User: The target is the PRELI/MSF1 domain-containing protein.

Target sequence: MRVPSPIMSAVSELQFPVLLWRKGYSFVASSPLELCTHPRSLVVETQKLAAAGEFTVADSAGRIYKVKEYEQVPPFGGLMRLPHLVLRSVYAAPVLGEVTQPSLAEFINTLSNVLGARFGKSFKKTLLQAQSYGEAMALVAKRESKAG

Starting minibinder: MRELFREFIRSFSRLDRLAERFIKGTRAGKLSREENDRLFREIKREFAYVFELLEEIEERSEDPEGGIFIRFARRYLFWLMVIVPALYRRYRRR

Structure prediction before any mutation:
């Protein structure tokens, strides 16, 4: 268990998996560690894009957050001292801003639009059948790991 | 499988170094336009190769110990695809 800053407290309250995206790109993170481990060489430019309002986060409870900025944070996760040996990573967290919680149907539509044509009509049909926010996000997360 | 991992690590390290040189050089204004364009093309080429190697590793690996490595590598590639083209477009505008 980590001792979070206020930023990390907010990230820890997210229900994982989460989907982070900007126009044209998305990824699924299964934990705060996965969400916040960031390439050192890229973090300053990520901060610039985030400040310009480029990123959005959706969690498994159906909450959709505007990302206000990215901020580098102290290491966490216990064994994250080992990624120092993997090299060139820093810890940078999205600072979560305005939140909405659309209906399940609207949430599914949002996920479908974010994934775009990448995931075909068959998967999108399956996604439409989800009975909860968590089920919808679990389907997205499972598909993302298979797709690579 | 070991040879595939070794090649991935080698190629990933090269990609990371190219990206770092591109980012730092572009921000500092120390790359000529020709050097900037050349680095961008090299990054795209190496990214494609690294991505192919990663896909093959994922397809062949059901090893639980390989899962976290794959997920970190994927996130790194995601951020490269977000950042490098965005910076390149900004540079061309001046």
């Amino acid at each position: 268990m980590r001792v979070p800053s206020p930023i990390m407290s907010a990230v820890s309250e997210l229900q994982f998996p989460v989907l982070l995206w900007r126009k044209g790109y998305s990824f699924v993170a299964s934990s705060p560690l996965e969400l916040c481990t960031h390439p050192r060489s890229l973090v300053v430019e990520t901060q610039k894009l985030a400040a310009a309002g480029e990123f959005t986060v959706a969690d498994s409870a159906g909450r959709i957050y505007k990302v206000k900025e990215y901020e580098q944070v102290p290491p966490f996760g216990g064994l994250m001292r080992l990624p120092h040996l993997v090299l060139r990573s820093v810890y940078a967290a999205p600072v979560l801003g305005e939140v909405t919680q659309p209906s399940l149907a609207e949430f599914i539509n949002t996920l479908s639009n974010v994934l775009g044509a990448r995931f075909g009509k068959s998967f999108k049909k399956t996604l439409l059948q989800a009975q909860s926010y968590g089920e919808a996000m679990a389907l997205v997360a499972k598909r993302e790991s298979k797709a690579g | 499988m070991r040879e595939l991992f070794r090649e991935f690590i080698r190629s990933f390290s090269r990609l990371d170094r190219l990206a770092e040189r591109f980012i730092k050089g572009t921000r500092a204004g120390k790359l000529s336009r020709e050097e900037n364009d050349r680095l961008f093309r090299e990054i795209k080429r190496e990214f494609a190769y690294v991505f192919e190697l990663l896909e093959e590793i994922e397809e062949r690996s059901e090893d639980p110990e390989g899962g976290i490595f794959i997920r970190f590598a994927r996130r790194y590639l995601f951020w490269l695809m977000v950042i490098v083209p965005a910076l390149y477009r900004r540079y061309r505008r001046r």

Model: The structures and outcomes here are all model-based predictions, untested by experiment.

User: Does the variant with V82I and R90S show enhanced predicted affinity over the starting design?

Model: No, it is comparable, so the starting design remains the template, the best design so far. Both swaps sit in binder helix 3. V82 touches target Y25 and F55, while the larger isoleucine keeps Y25 and trades F55 for R22. Serine gives up R90's salt bridge to target E45, which suggests that this bridge is dispensable.

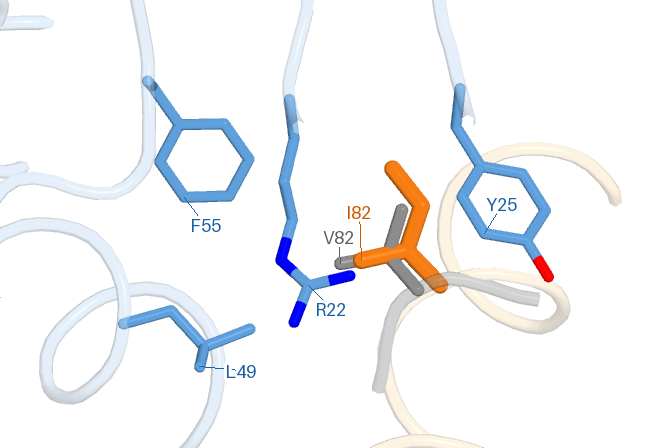
V82I beside target R22, Y25, L49 and F55, with the old side chain gray, the new one orange and target residues blue. The close-ups each come from a single predicted structure, whose polar contacts are dashed; a bond that most other predictions lack is treated as absent in the text.

User: With I68K, does the binder become less sticky toward the target?

Model: No, it is predicted to become stickier, and this variant becomes the template. Neither side chain at this helix 3 position has a lasting target contact, although nearby binder F72 gains one with target L87. The benefit may be indirect; the contacts don't settle its cause.

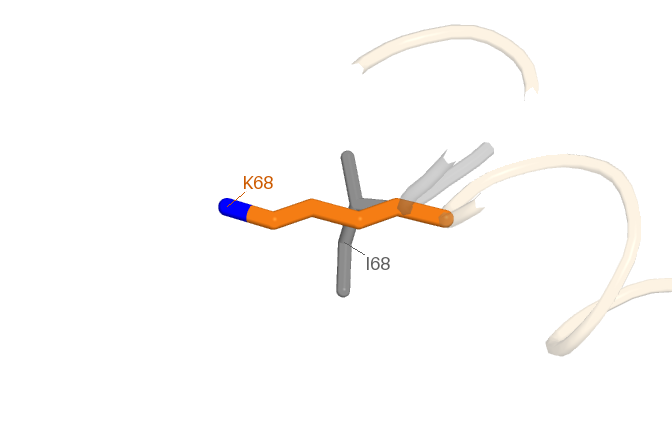
I68K, with no target residue near enough to draw.

User: I'm worried I9L with R75K might wreck binding. Should I be?

Model: Yes, binding is predicted to worsen sharply, so neither swap is kept. In the template, I9 in helix 1 rests against target L85 and V86. R75 in helix 3 touches target F27 and holds E34 through a salt bridge and a backbone hydrogen bond. Both swaps are chemically mild, yet the variant cannot be placed reliably on the target, leaving the cause unclear.

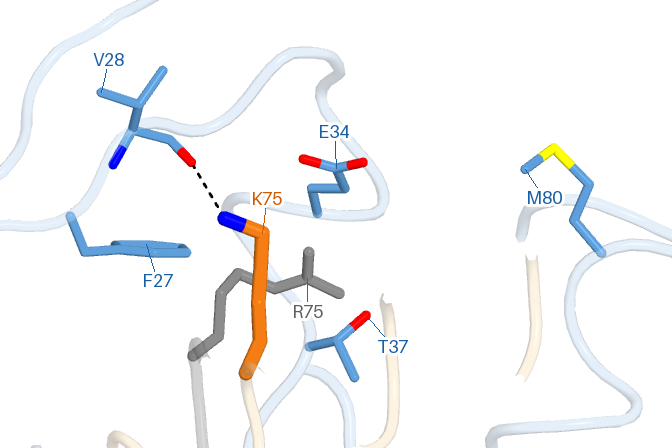
R75K with target F27, V28, E34, T37 and M80.

User: True or false: W79Y makes this a weaker binder.

Model: True, it is predicted to be weaker, and the template stands. W79 in helix 3 nestles among target F27, H38, P39, T46, F55 and Y70. Tyrosine instead meets target Y25 and L42 and hydrogen-bonds to T46. The binder shifts, and its R75 loses the salt bridge to target E34. The smaller ring probably fills this aromatic-rich pocket less well than tryptophan's broad indole.

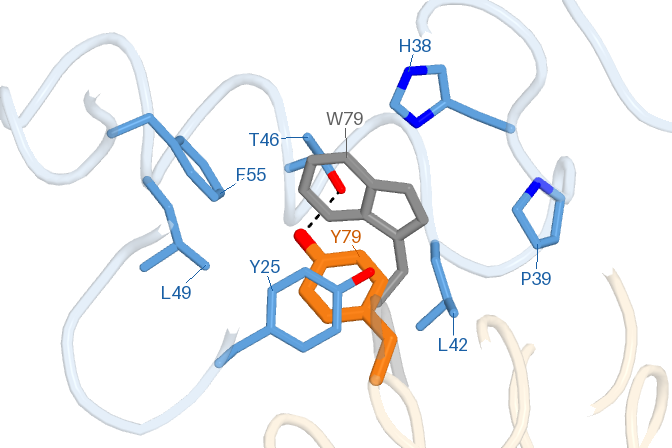
W79Y among target Y25, H38, P39, L42, T46 and F55.

User: Do R71N, F78L and W79H together make a better or a worse binder?

Model: A worse one, by prediction, so all are dropped. In helix 3, N71 loses arginine's salt bridge to target E34. F78 lies against target L20, Y25, S26 and F27, of which leucine keeps only Y25. H79 exchanges tryptophan's pocket contacts for target Y25 and L42. Lost aromatic surface is a plausible cause, though the swaps' effects cannot be separated.

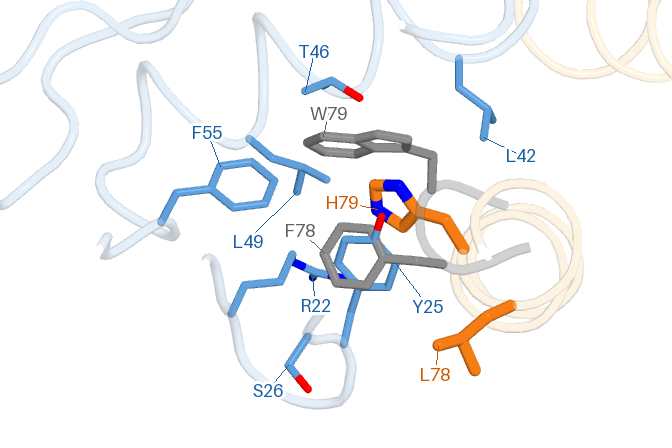
W79H and F78L near target Y25, S26, L42, T46 and F55.

User: Does the variant with I23M and E58M show enhanced affinity over the template?

Model: No, computed affinity is greatly diminished, and the template is unchanged. In helix 1, I23 touches target L42, whereas methionine lies against target E45, and binder R27 loses its salt bridge to that glutamate. In helix 2, E58 only grazes the target's C-terminal tail, and methionine finds no stable partner. These modest changes don't fully explain so large a drop.

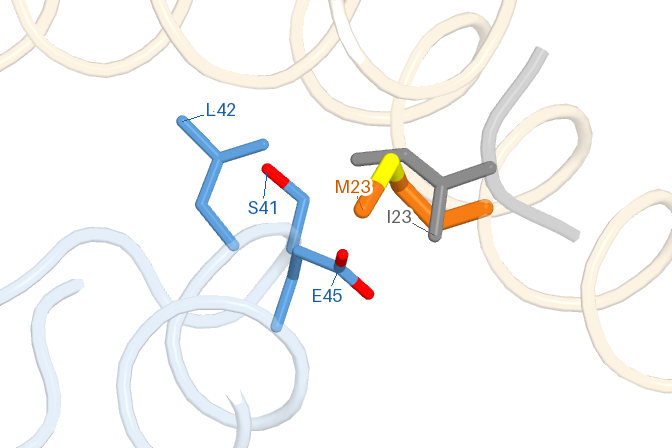
I23M beside target S41, L42 and E45.

User: With E58I and Y76Q, does the binder become less sticky?

Model: Yes, it is modelled as less sticky, so neither carries forward. I58 loses glutamate's faint contact with the target's tail. In helix 3, Y76 sits against target P39 and L87; glutamine keeps P39 and hydrogen-bonds to S89 but lets go of L87. The binder shifts, and its F72 also leaves target L87. A ring at position 76 may help seat the helix, though E58I could share the blame.

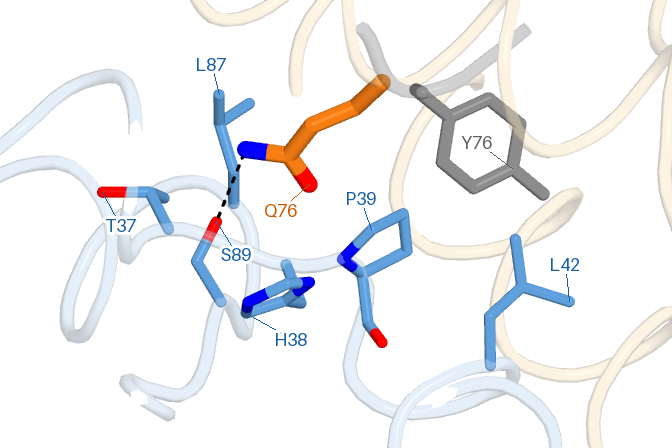
Y76Q with target T37, H38, P39, L87 and S89.

User: Should I worry that F72Q, R75H and W79D might wreck binding?

Model: Yes, predicted binding is far worse, and the template stays. These helix 3 swaps replace F72, which touches target T37, L82 and L87, along with the arginine paired with target E34 and the pocket-filling tryptophan. No dependable bound arrangement emerges, so the new contacts are unknown. Burying aspartate in a largely nonpolar pocket is probably costly, but that swap is not isolated here.

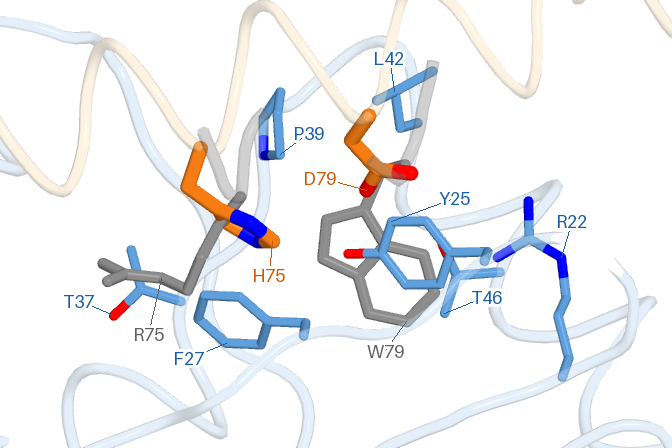
W79D and R75H near target Y25, F27, T37, P39 and T46.

User: True or false: I9D with I83E weakens binding.

Model: True, it is expected to be much weaker, and both are discarded. Binder I9 meets target L85 and V86, while I83 in helix 3 leans on target L42, E45 and T46. The variant's placement is too uncertain to read contacts from. Both swaps put negative charge where a nonpolar side chain fits, and target E45 might also repel the new E83.

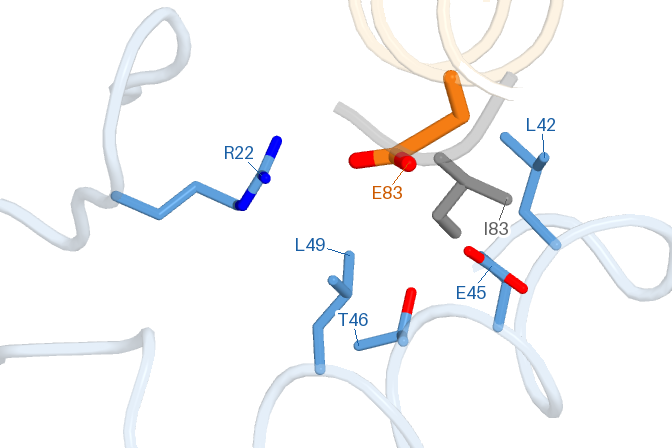
I83E beside target R22, L42, E45, T46 and L49.

User: Do F12Y, R71K and Y76H turn this into a better or a worse binder?

Model: A better binder in the predictions, and the new template. Y12 in helix 1 preserves phenylalanine's contact with target L87. K71 keeps the salt bridge to target E34 and now also lies against it. H76 retains target P39 and L87, adding H38 and a hydrogen bond to S89. Binder F69 also gains target V86 and L87. Histidine may suit this spot by combining a ring with a well-placed polar atom, but the credit belongs to the set.

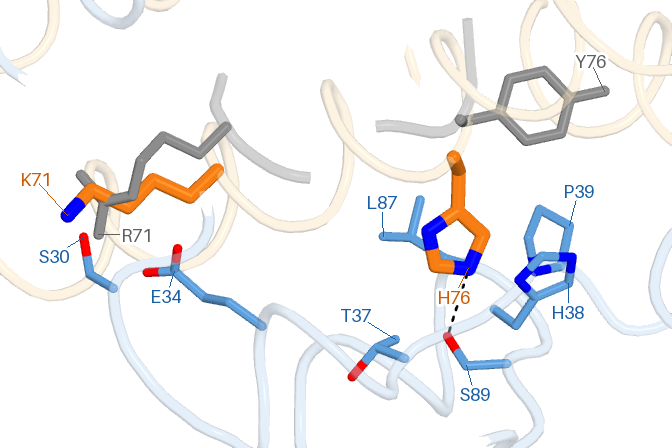
Y76H and R71K with target E34, H38, P39, L87 and S89.

User: Does the variant with D16L, R74T and F78M show enhanced affinity?

Model: No, predicted affinity is diminished, so the template holds. In helix 1, L16 trades aspartate's hydrogen bond with target S41 for contact with target R88. In helix 3, T74 loses a glancing touch on target G148. M78 merely brushes target Y25, where phenylalanine covers Y25, S26 and F27. As with F78L, this hints that a flat ring fits best, though both come with other swaps.

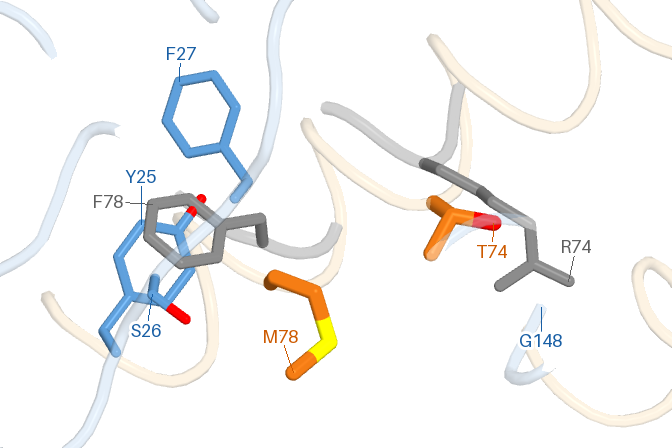
F78M and R74T near target Y25, S26, F27 and G148.

User: With Y12F and R75K, does the binder get less sticky?

Model: Yes, it is computed to be less sticky, and neither is adopted. Position 12 touches target L87 either way. K75 keeps target F27 but exchanges the E34 salt bridge and a V28 backbone hydrogen bond for bonds to the backbone of E34, L35 and T37. Binder H76 also loses its hydrogen bond to target S89. The new bonds apparently don't offset the losses, and either swap could be responsible.

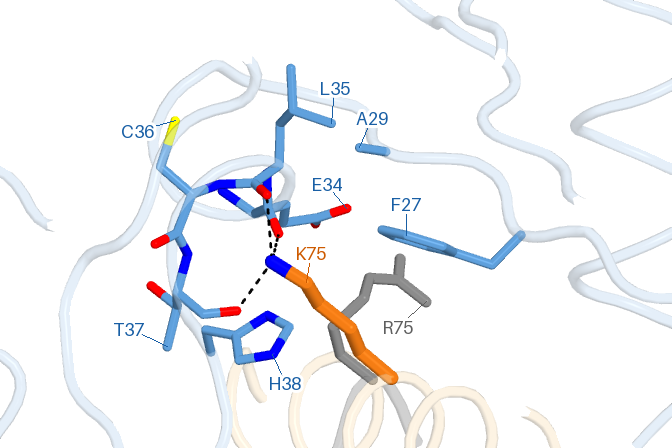
R75K among target F27, E34, L35 and T37.

User: I'm worried about what R75H with L87H might do to binding. Should I be?

Model: No, the pair is predicted to enhance it and joins the template. H75 gives up the salt bridge to target E34 but rests against that residue, keeping target F27 and the V28 backbone hydrogen bond. Farther along helix 3, the binder's own L87 touches target E45, and histidine adds a hydrogen bond to that contact. Either swap may drive the gain, but the salt bridge at position 75 appears nonessential.

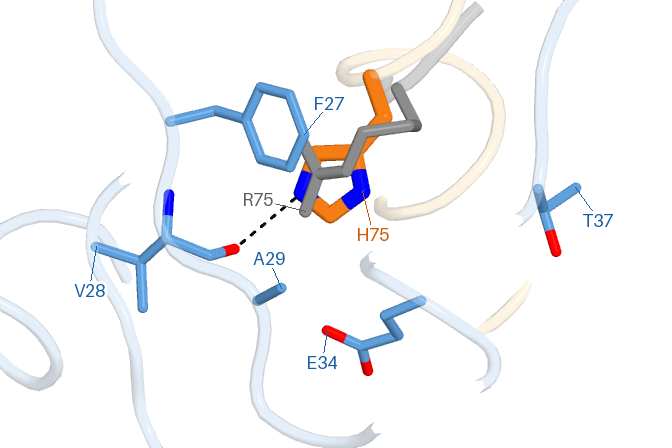
R75H beside target F27, V28, A29, E34 and T37.

User: True or false: I23V with A86D makes a weaker binder.

Model: False; predicted binding barely shifts, and the template is retained. Valine touches target E45, as I23 does in this template. In helix 3, D86 replaces alanine's contact with target L49 with a salt bridge to target R22. That gain and loss may roughly cancel.

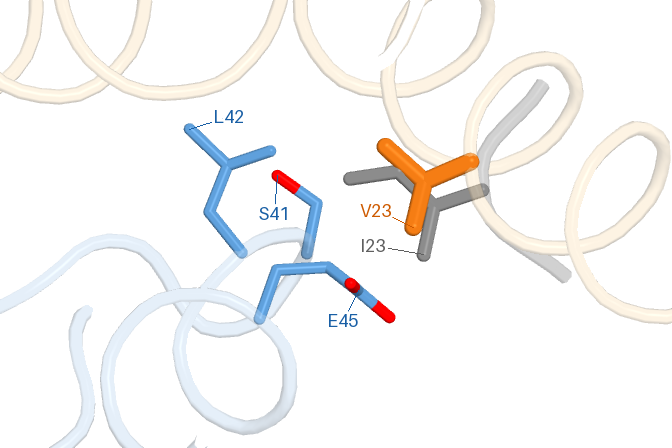
I23V with target S41, L42 and E45.

User: Do E42A and W79Y make a better or a worse binder?

Model: A far worse one, as modelled, so both are left out. Binder position 42, in helix 2, has no persistent target contact before or after. Y79 keeps target F27, P39 and the hydrogen bond to H38, but loses L20, T46, F55 and Y70. Binder E20 also loses its salt bridge to target R88. An underfilled pocket fits the result for W79Y alone, though E42A may contribute.

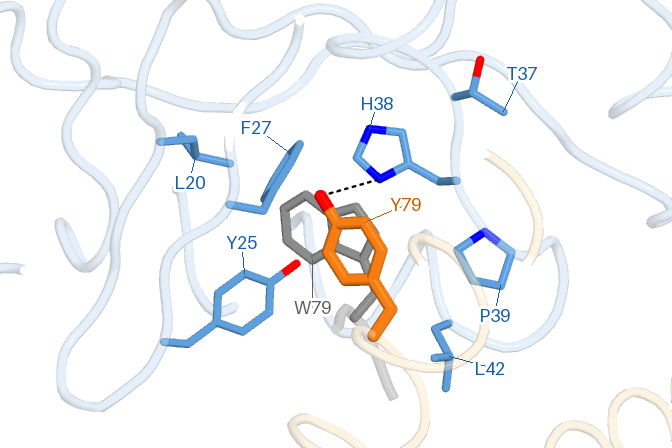
W79Y near target L20, Y25, F27, H38 and P39.

User: Does the variant with E58R and W79Y show enhanced affinity over the template?

Model: No, expected affinity falls steeply, and neither swap is kept. R58 loses glutamate's slight contact with target G148. Y79 keeps target P39, meets Y25 and L42 and hydrogen-bonds to T46, but leaves the aromatic F27, F55 and Y70. Again, a hydrogen bond seems a poor substitute for tryptophan's fit, with E58R's share unknown.

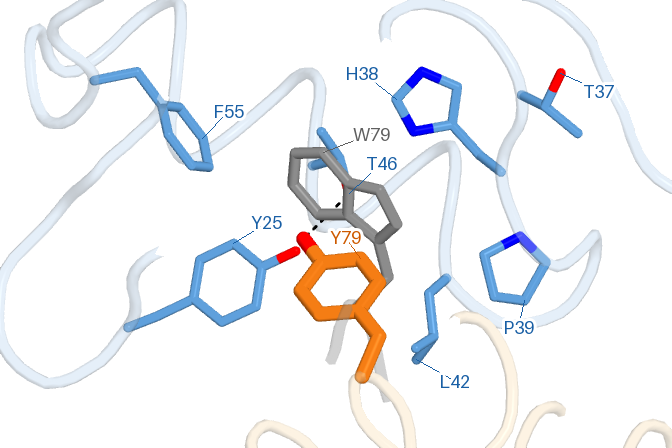
W79Y among target Y25, P39, L42, T46 and F55.

User: Which design is best overall?

Model: The one carrying F12Y, I68K, R71K, R75H, Y76H and L87H. It is predicted to bind far better than the start, with a confidently modelled interface.

Final sequence: MRELFREFIRSYSRLDRLAERFIKGTRAGKLSREENDRLFREIKREFAYVFELLEEIEERSEDPEGGKFIKFARHHLFWLMVIVPAHYRRYRRR

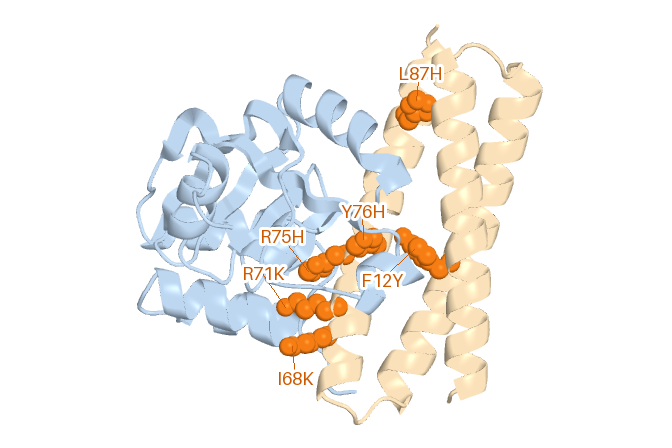
The final complex, with the target pale blue, the binder pale orange and side chains that differ from the start as orange spheres.

User: What does this target want from a binder?

Model: The predictions favor an aromatic and nonpolar core on binder helix 3. The clearest preference is tryptophan at 79, in the pocket around target F27, H38, P39, F55 and Y70. Evidence from combined swaps also supports phenylalanine at 78 against target Y25 through F27, and nonpolar I83 against target L42 and L49. Binder I9, Y12, F69 and F72 cover the target's greasy loop from M80 to L87.

Around that core, they favor rings that can hydrogen-bond: histidines at binder 75, 76 and 87 reach the target's V28 backbone, S89 and E45, respectively. Complementary charges line the edge, with binder D16 and E20 facing target R88, K71 facing target E34, and R27 facing target E45. Lysine is preferred over isoleucine at binder 68 despite having no steady contact.

The predictions argue against shrinking W79 and, less directly, against removing the ring at 76 or 78, placing lysine at 75, or putting acids at 9, 79 or 83. They favor polar bonds that add to close nonpolar contact over those that replace it.